Changing a minibinder against NUDT15

The target is the nucleotide triphosphate diphosphatase NUDT15 from Muraenolepis orangiensis.

Target sequence: MSANEGKRPGVGVGVLVTDSSHPNCVLLGKRKSPMGEGKYQLPGGHLEFGETWEDCARREVLEEAGVRLVDVRFASVVNSVNMDEQYHYVTVIMRGELGENGDPVNLEPDKNEGWAWTRWDLFPAEEQLFLPLATLRQQGFQPFGATTPRAPAPTL

Starting minibinder: SSSSSDDSEEDARAERARRFLDAVIELRERRRGGSLSPETIAILRMMRALFRATDDEADHRALARILFGPDESLADRAEELERLAAEIRARQ

Modelled complex:
């Protein structure tokens, strides 16, 4: 019996959350859920029936990190397949800027170790990334443009 | 009350907490599903009810510290929340 019998790909949303006080960073958390345990992920989750991509992005970030976003827009779409783990998701990657609603919090500590502002140019190694995020990086996606960055101190 | 400058920053944080609780619970009432566990939702509903049960700014600051406290799960904060609820109830 094949591993994909009776299964359909899931559809998810992942969110590149940015903040002007943390330039060139996105919000990452380390997974505690069995699928991809110990790997870094964006805030996100399943696209719900009848939900727009923008609404899903705003909802997932609010629920998981306790913050609201402004300027929510499309960034990319990734198709991530790992049949050894029986994982297949099409993930819409949205982006949004942190509003004035405060610092991110970890509202599901059984599923996520916490949120940290992580510089895009100092990202964890690809094998440490949850598959949708790894797929996004492999495609050469650039959320902060093609300018030659100055290397700020790693204390961020 | 305590120091006015610290209280002002904490009052702003308490207002953000109140708005967050209203928004998340309203979303949950309109849509099934989401990423938050039923246990987390129950804690958030209790916090919203407590925000509404008292006009005391110190209570609102304490609720915000519980909600947005950095390093603990909401389950670990449930005991602290229950103590605060008992204190509020005892003053009424």
């Amino acid at each position: 019996m094949s591993a994909n019998e009776g299964k359909r790909p899931g559809v998810g949303v992942g969110v590149l959350v940015t903040d002007s006080s943390h330039p060139n960073c996105v919000l990452l958390g380390k997974r505690k859920s069995p699928m991809g345990e110990g790997k870094y992920q964006l805030p996100g989750g399943h696209l719900e029936f009848g939900e727009t991509w923008e609404d899903c992005a705003r909802r997932e970030v609010l629920e998981e990190a306790g913050v609201r976003l402004v300027d929510v827009r499309f960034a990319s779409v990734v198709n991530s397949v790992n049949m050894d783990e029986q994982y297949h998701y099409v993930t819409v990657i949205m982006r949004g800027e942190l509003g004035e609603n405060g610092d991110p919090v970890n509202l599901e500590p059984d599923k996520n170790e916490g949120w940290a502002w992580t510089r895009w140019d100092l990202f964890p190694a690809e094998e440490q990334l949850f598959l949708p995020l790894a797929t996004l990086r492999q495609q050469g996606f650039q959320p902060f443009g093609a300018t030659t960055p100055r290397a700020p101190a790693p204390t961020l | 009350s305590s120091s006015s400058s610290d209280d002002s920053e904490e009052d702003a944080r308490a207002e953000r907490a109140r708005r967050f609780l209203d928004a998340v619970i309203e979303l949950r009432e309109r849509r099934r599903g989401g990423s938050l566990s039923p246990e987390t939702i129950a804690i958030l509903r209790m916090m919203r009810a407590l925000f509404r049960a008292t006009d005391d700014e110190a209570d609102h600051r304490a609720l915000a510290r519980i909600l947005f406290g950095p390093d603990e799960s909401l389950a670990d904060r449930a005991e602290e929340l229950e103590r605060l609820a008992a204190e509020i109830r005892a003053r009424q």

Structures and outcomes here are computed rather than measured, so each verdict on binding reflects how a predicted interface is rated.

1. Q: What does S73F do in a loop of the starting binder, the first template?
A: The design underperforms in silico by a wide margin. The binder's Ser73 only grazes Pro109 in a target loop, and with phenylalanine there the complex cannot be modelled with confidence. A large ring may crowd this edge or disturb the binder's own loop, but so faint a contact does not explain the loss.

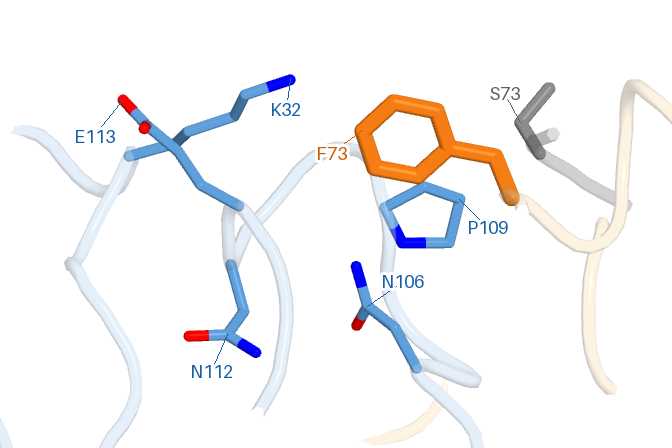
S73F near target Lys32, Asn106 and Pro109, with the old side chain in gray, the new one in orange and the target's residues in blue. Only one of the repeated predictions is pictured each time, with dashes for its possible hydrogen bonds; some don't hold up in repeat predictions, and the text doesn't count them.

2. Q: How does V24Y, in the binder's first helix, compare with the template?
A: It is predicted to weaken binding. Val24 rests against the target's Leu62, pairing two aliphatic side chains, whereas the tyrosine design has no reliable placement. Tyrosine is much longer and has a polar tip, so it probably fits poorly in a space that suits compact valine.

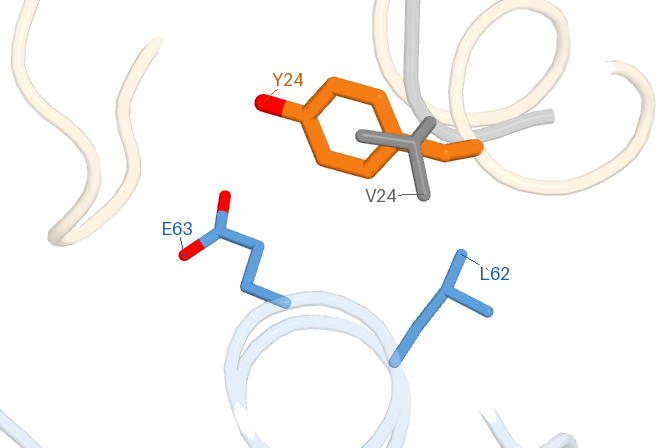
V24Y beside target Leu62 and Glu63.

3. Q: What happens with T40I in the second helix?
A: The modelled interface deteriorates. The binder's Thr40 makes a hydrogen bond to the target's Glu108. Isoleucine keeps threonine's branched shape but has no hydroxyl to offer an acidic partner. Losing that bond is a plausible cause, although the new complex is too uncertain to inspect.

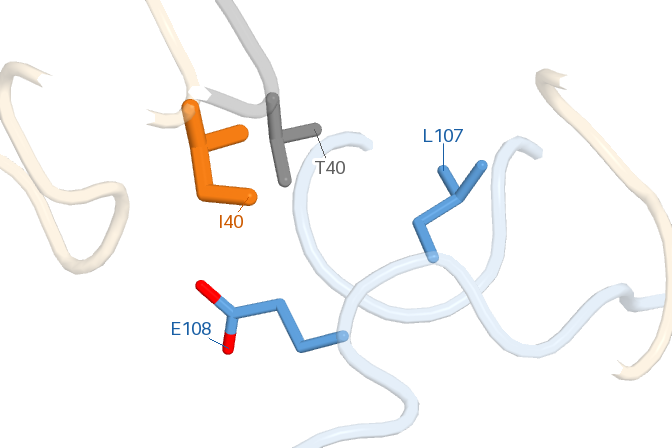
T40I with target Leu107 and Glu108.

4. Q: And R16L, in the first helix?
A: A large drop in binding is predicted. The binder's Arg16 lies against Asn101 and Gly102 in a target loop, and with leucine no dependable binding arrangement emerges. Arginine's reach and polar head seem to suit this exposed loop, where a shorter, purely hydrophobic side chain has little to offer.

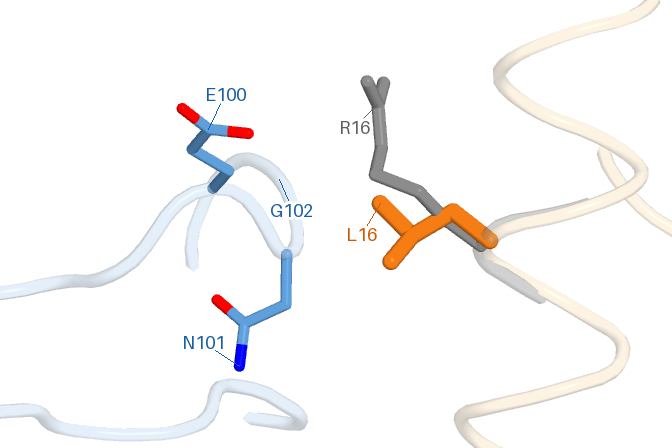
R16L near target Glu100, Asn101 and Gly102, with the variant laid onto the earlier design's pose.

5. Q: How does the design fare with V24S?
A: It falls far below the template in silico. Serine is small and polar, so it presumably cannot cover the target's Leu62 as the binder's Val24 does, and the model no longer docks convincingly. Together with the tyrosine result, this suggests that both size and hydrophobic character matter here.

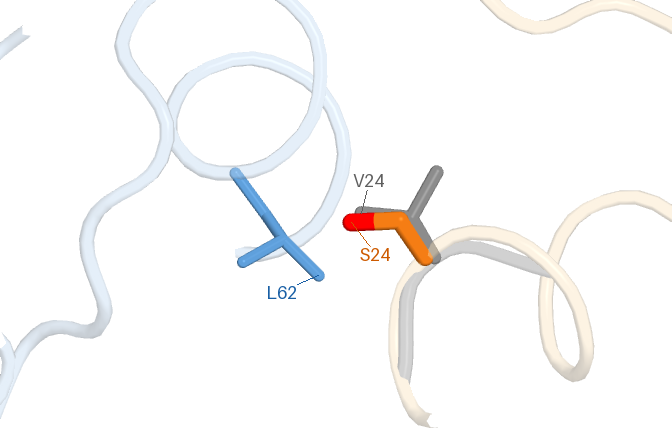
V24S next to target Leu62, with the variant superimposed on the earlier design's pose.

6. Q: What comes of T40N?
A: This design underperforms the template in silico. Asparagine could in principle replace the hydrogen bond from the binder's Thr40 to the target's Glu108, yet the predicted pose is unreliable. Its amide reaches farther and points differently from a hydroxyl. Since isoleucine also loses, the position appears to need threonine's combination of shape and polarity.

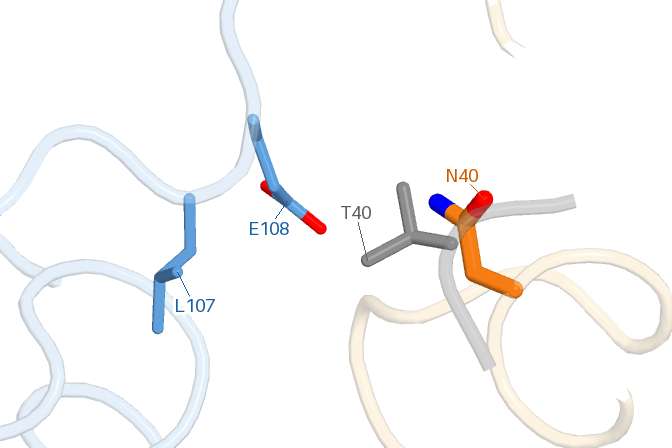
T40N alongside target Leu107 and Glu108.

7. Q: Does L36I, in the binder loop before the second helix, make a difference?
A: Yes, binding is predicted to weaken. Leu36 nestles against the target's Glu63 and Glu108, bridging a helix and a loop, while the isoleucine design finds no trustworthy position. The two side chains are equally large, but isoleucine branches nearer the backbone, which may spoil the fit or reshape the loop.

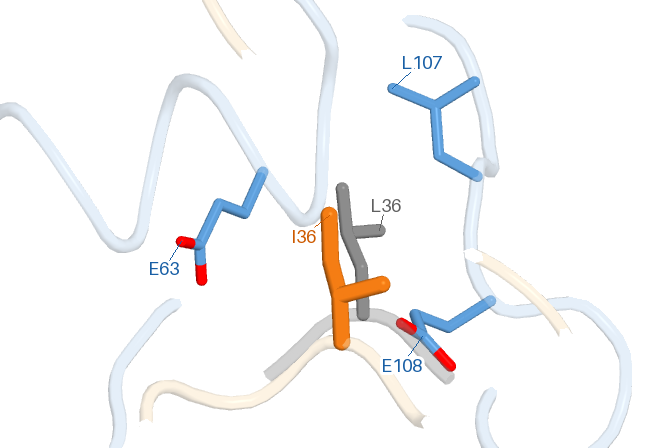
L36I among target Glu63, Leu107 and Glu108.

8. Q: What is the effect of R32L, earlier in the same loop?
A: The modelled interface deteriorates sharply. The binder's Arg32 only brushes the target's Glu48, and the leucine design cannot be placed with any certainty. The change removes a positive charge near an acidic stretch of the target, which might matter at a distance, but the direct contact is too slight to account for the result.

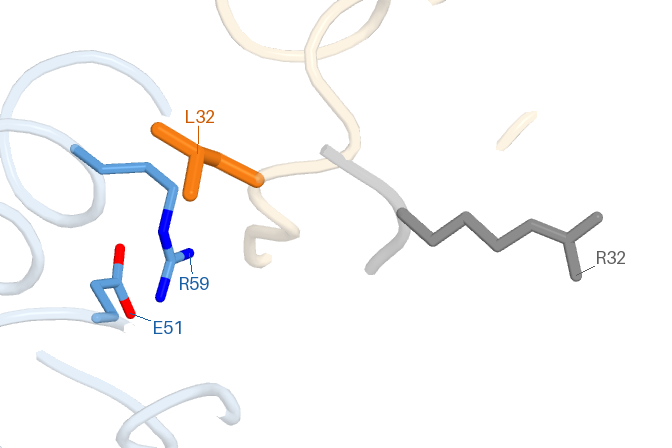
R32L near target Glu51 and Arg59, with the variant overlaid on the earlier design's pose.

9. Q: What about L44F, in the second helix?
A: The design outperforms the template by a wide margin in silico. The binder's Leu44 has no consistent contact with the target, but Phe44 packs against the target's Leu107. The larger ring probably closes a gap to this hydrophobic loop residue. Elsewhere, the binder's Leu74 gains contacts with the target's Pro109 and Asp110, suggesting a better seat along the whole loop. L44F is carried forward in the template.

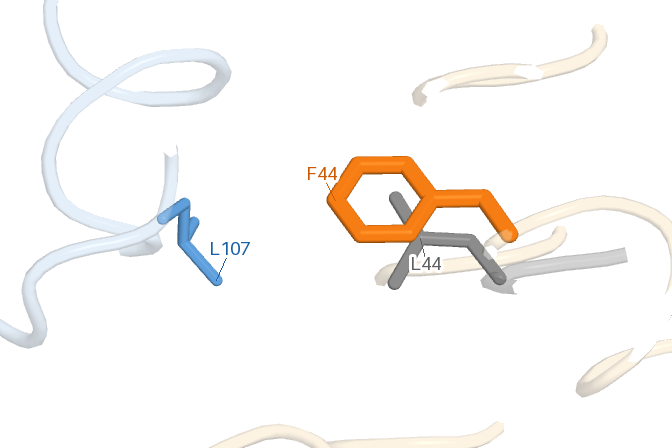
L44F facing target Leu107.

10. Q: How does S73A fare on the template carrying Phe44?
A: It is predicted to weaken binding greatly. The binder's Ser73 just skims the target's Pro109 and Asp110, yet alanine leaves the docking uncertain. Bulk cannot be the problem this time. Alanine and phenylalanine both lack serine's hydroxyl, so that group may help shape the binder's loop, something the target contacts cannot confirm.

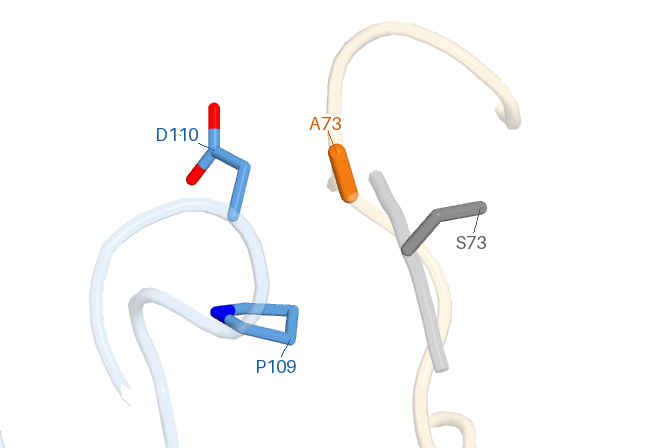
S73A close to target Pro109 and Asp110.

11. Q: What follows from E57P in the third helix?
A: The modelled interface improves greatly. Neither Glu57 nor Pro57 of the binder touches the target consistently, so the contacts offer no explanation. Proline may stiffen the local backbone, or removing a negative charge may ease the approach to an acidic site. E57P joins L44F in the template.

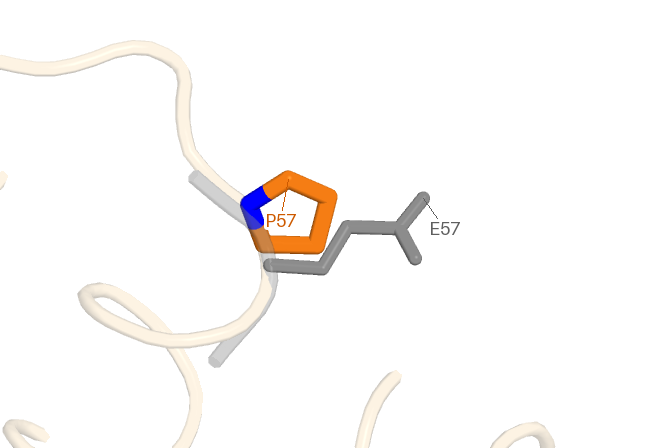
E57P, with no target residue close enough to be drawn.

12. Q: What does V24Q do on this template?
A: The design underperforms badly in silico. The binder adopts a different pose: where Val24 meets the target's Leu62, Gln24 lies against the target's Gly102 and hydrogen-bonds to the backbone of Asp103. A new hydrogen bond is therefore no guarantee of a better design. As with tyrosine and serine, a polar group seems a poor exchange for valine's compact hydrophobic contact.

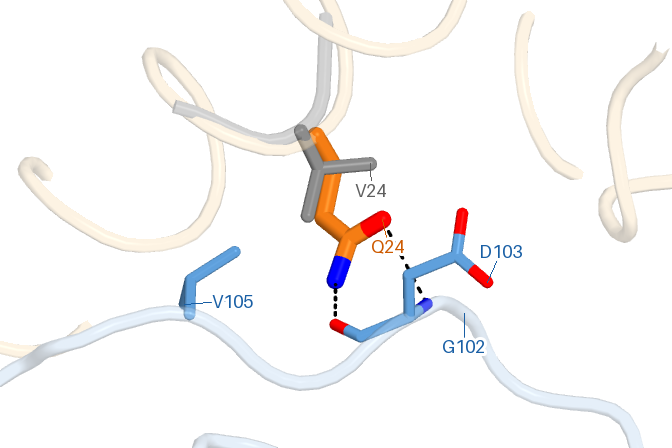
V24Q with target Gly102, Asp103 and Val105, the old binder laid onto the new pose.

13. Q: Where does F68L, in the third helix, leave the design?
A: Predicted binding is much weaker. The binder's Phe68 and its replacement Leu68 both contact the target's Val105, so the partner stays the same and does not explain the drop. The broad ring may fill the space more completely, or support the binder's own helices better, than leucine can.

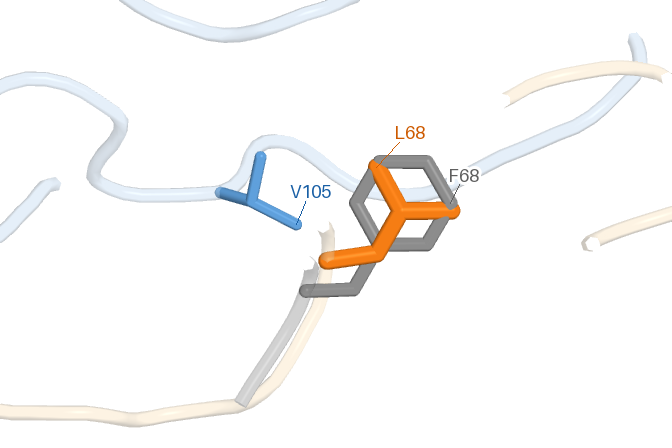
F68L against target Val105.

14. Q: What results from F20Y in the first helix?
A: The change is predicted to strengthen binding. The binder's Tyr20 keeps the packing of Phe20 against the target's Leu62, Gly66 and Leu107, and adds a hydrogen bond to the backbone of Glu63. The hydroxyl thus finds a partner without displacing the ring's contacts. That apparently outweighs a hydrogen bond lost between the binder's Arg77 and the backbone of the target's Asn106. The template now carries L44F, E57P and F20Y.

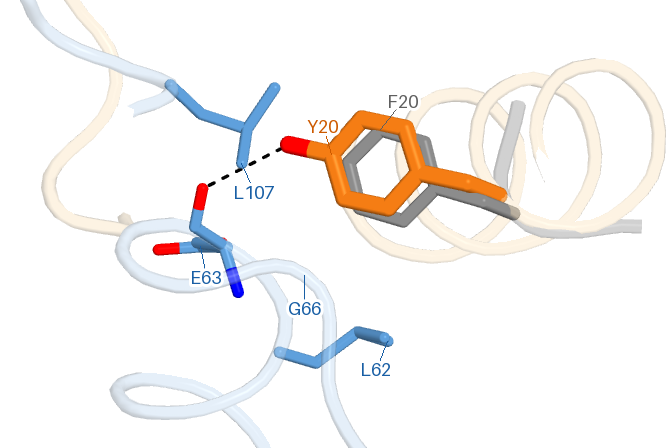
F20Y surrounded by target Leu62, Glu63, Gly66 and Leu107.

15. Q: How does Y20L compare at the same position?
A: The modelled interface deteriorates. The binder's Leu20 still touches the target's Leu62, Gly66 and Leu107, but cannot make tyrosine's bond to the Glu63 backbone. The binder also loses a hydrogen bond from Ser35 to the target's Glu64, and the packing of Phe68 on the target's Leu107. Its Arg77 regains the bond to the Asn106 backbone, evidently not enough to compensate. Tyrosine's ring and hydroxyl seem to help hold neighbouring contacts in place.

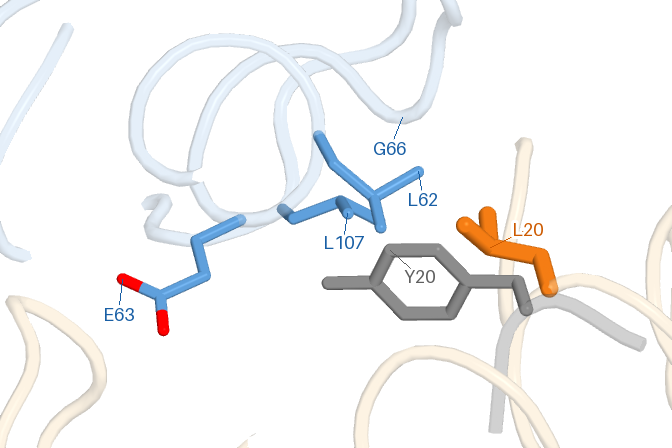
Y20L amid target Leu62, Glu63, Gly66 and Leu107.

16. Q: What does R77W do in the fourth helix?
A: It underperforms the template in silico. The binder's Arg77 leans on the target's Pro109, and Trp77 touches both Pro109 and Leu107, so the extra contact does not explain the loss. Arginine's charge or flexibility may suit this loop, with nearby Glu108 and Asp110, better than a rigid ring.

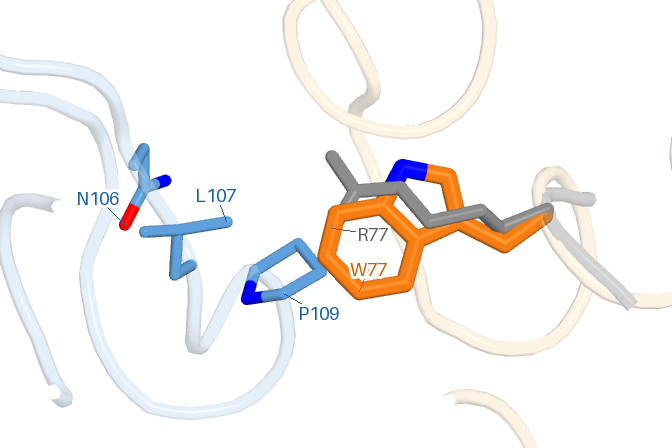
R77W beside target Asn106, Leu107 and Pro109.

The best design overall is design 14, combining L44F, E57P and F20Y. It far outperforms the starting binder in silico, and its interface is modelled with confidence.

Final sequence: SSSSSDDSEEDARAERARRYLDAVIELRERRRGGSLSPETIAIFRMMRALFRATDDPADHRALARILFGPDESLADRAEELERLAAEIRARQ

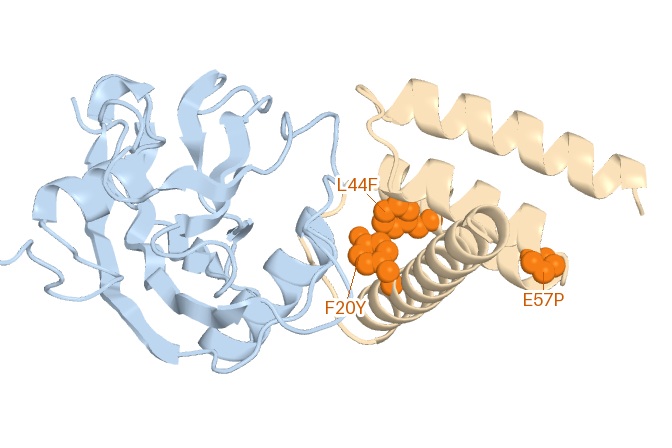
The whole final complex, with the target in pale blue, the binder in pale orange and the side chains that differ from the start as orange spheres.

What does this target want from a binder? The predictions favor close hydrophobic packing on the target's Leu62, Val105 and Leu107, with aromatic rings at binder positions 20, 44 and 68 and a compact valine at 24. Tyrosine does best of the residues tried at 20, where it also bonds to the target's Glu63 backbone.

Around this patch, the predictions favor precisely placed polar groups. The binder's Thr40 and the backbone of its Ser37 hold the target's Glu108, its Ser35 bonds to the target's Glu60, Glu63 and Glu64, and its Arg16 reaches the target backbone at Gly66, Asn101 and Asp103. The binder's Leu36 spans the target's Glu63 and Glu108, while its Leu74 and Arg77 cover the target's Pro109. Binder residues Arg32, Pro57 and Ser73 are also preferred, for reasons their contacts leave open.

The computed results argue against polar or oversized side chains at binder position 24, leucine in place of the rings at 20 and 68, and hydrophobic replacements for the arginines at 16, 32 and 77. Even seemingly mild changes at 36, 40 and 73 are predicted to weaken binding.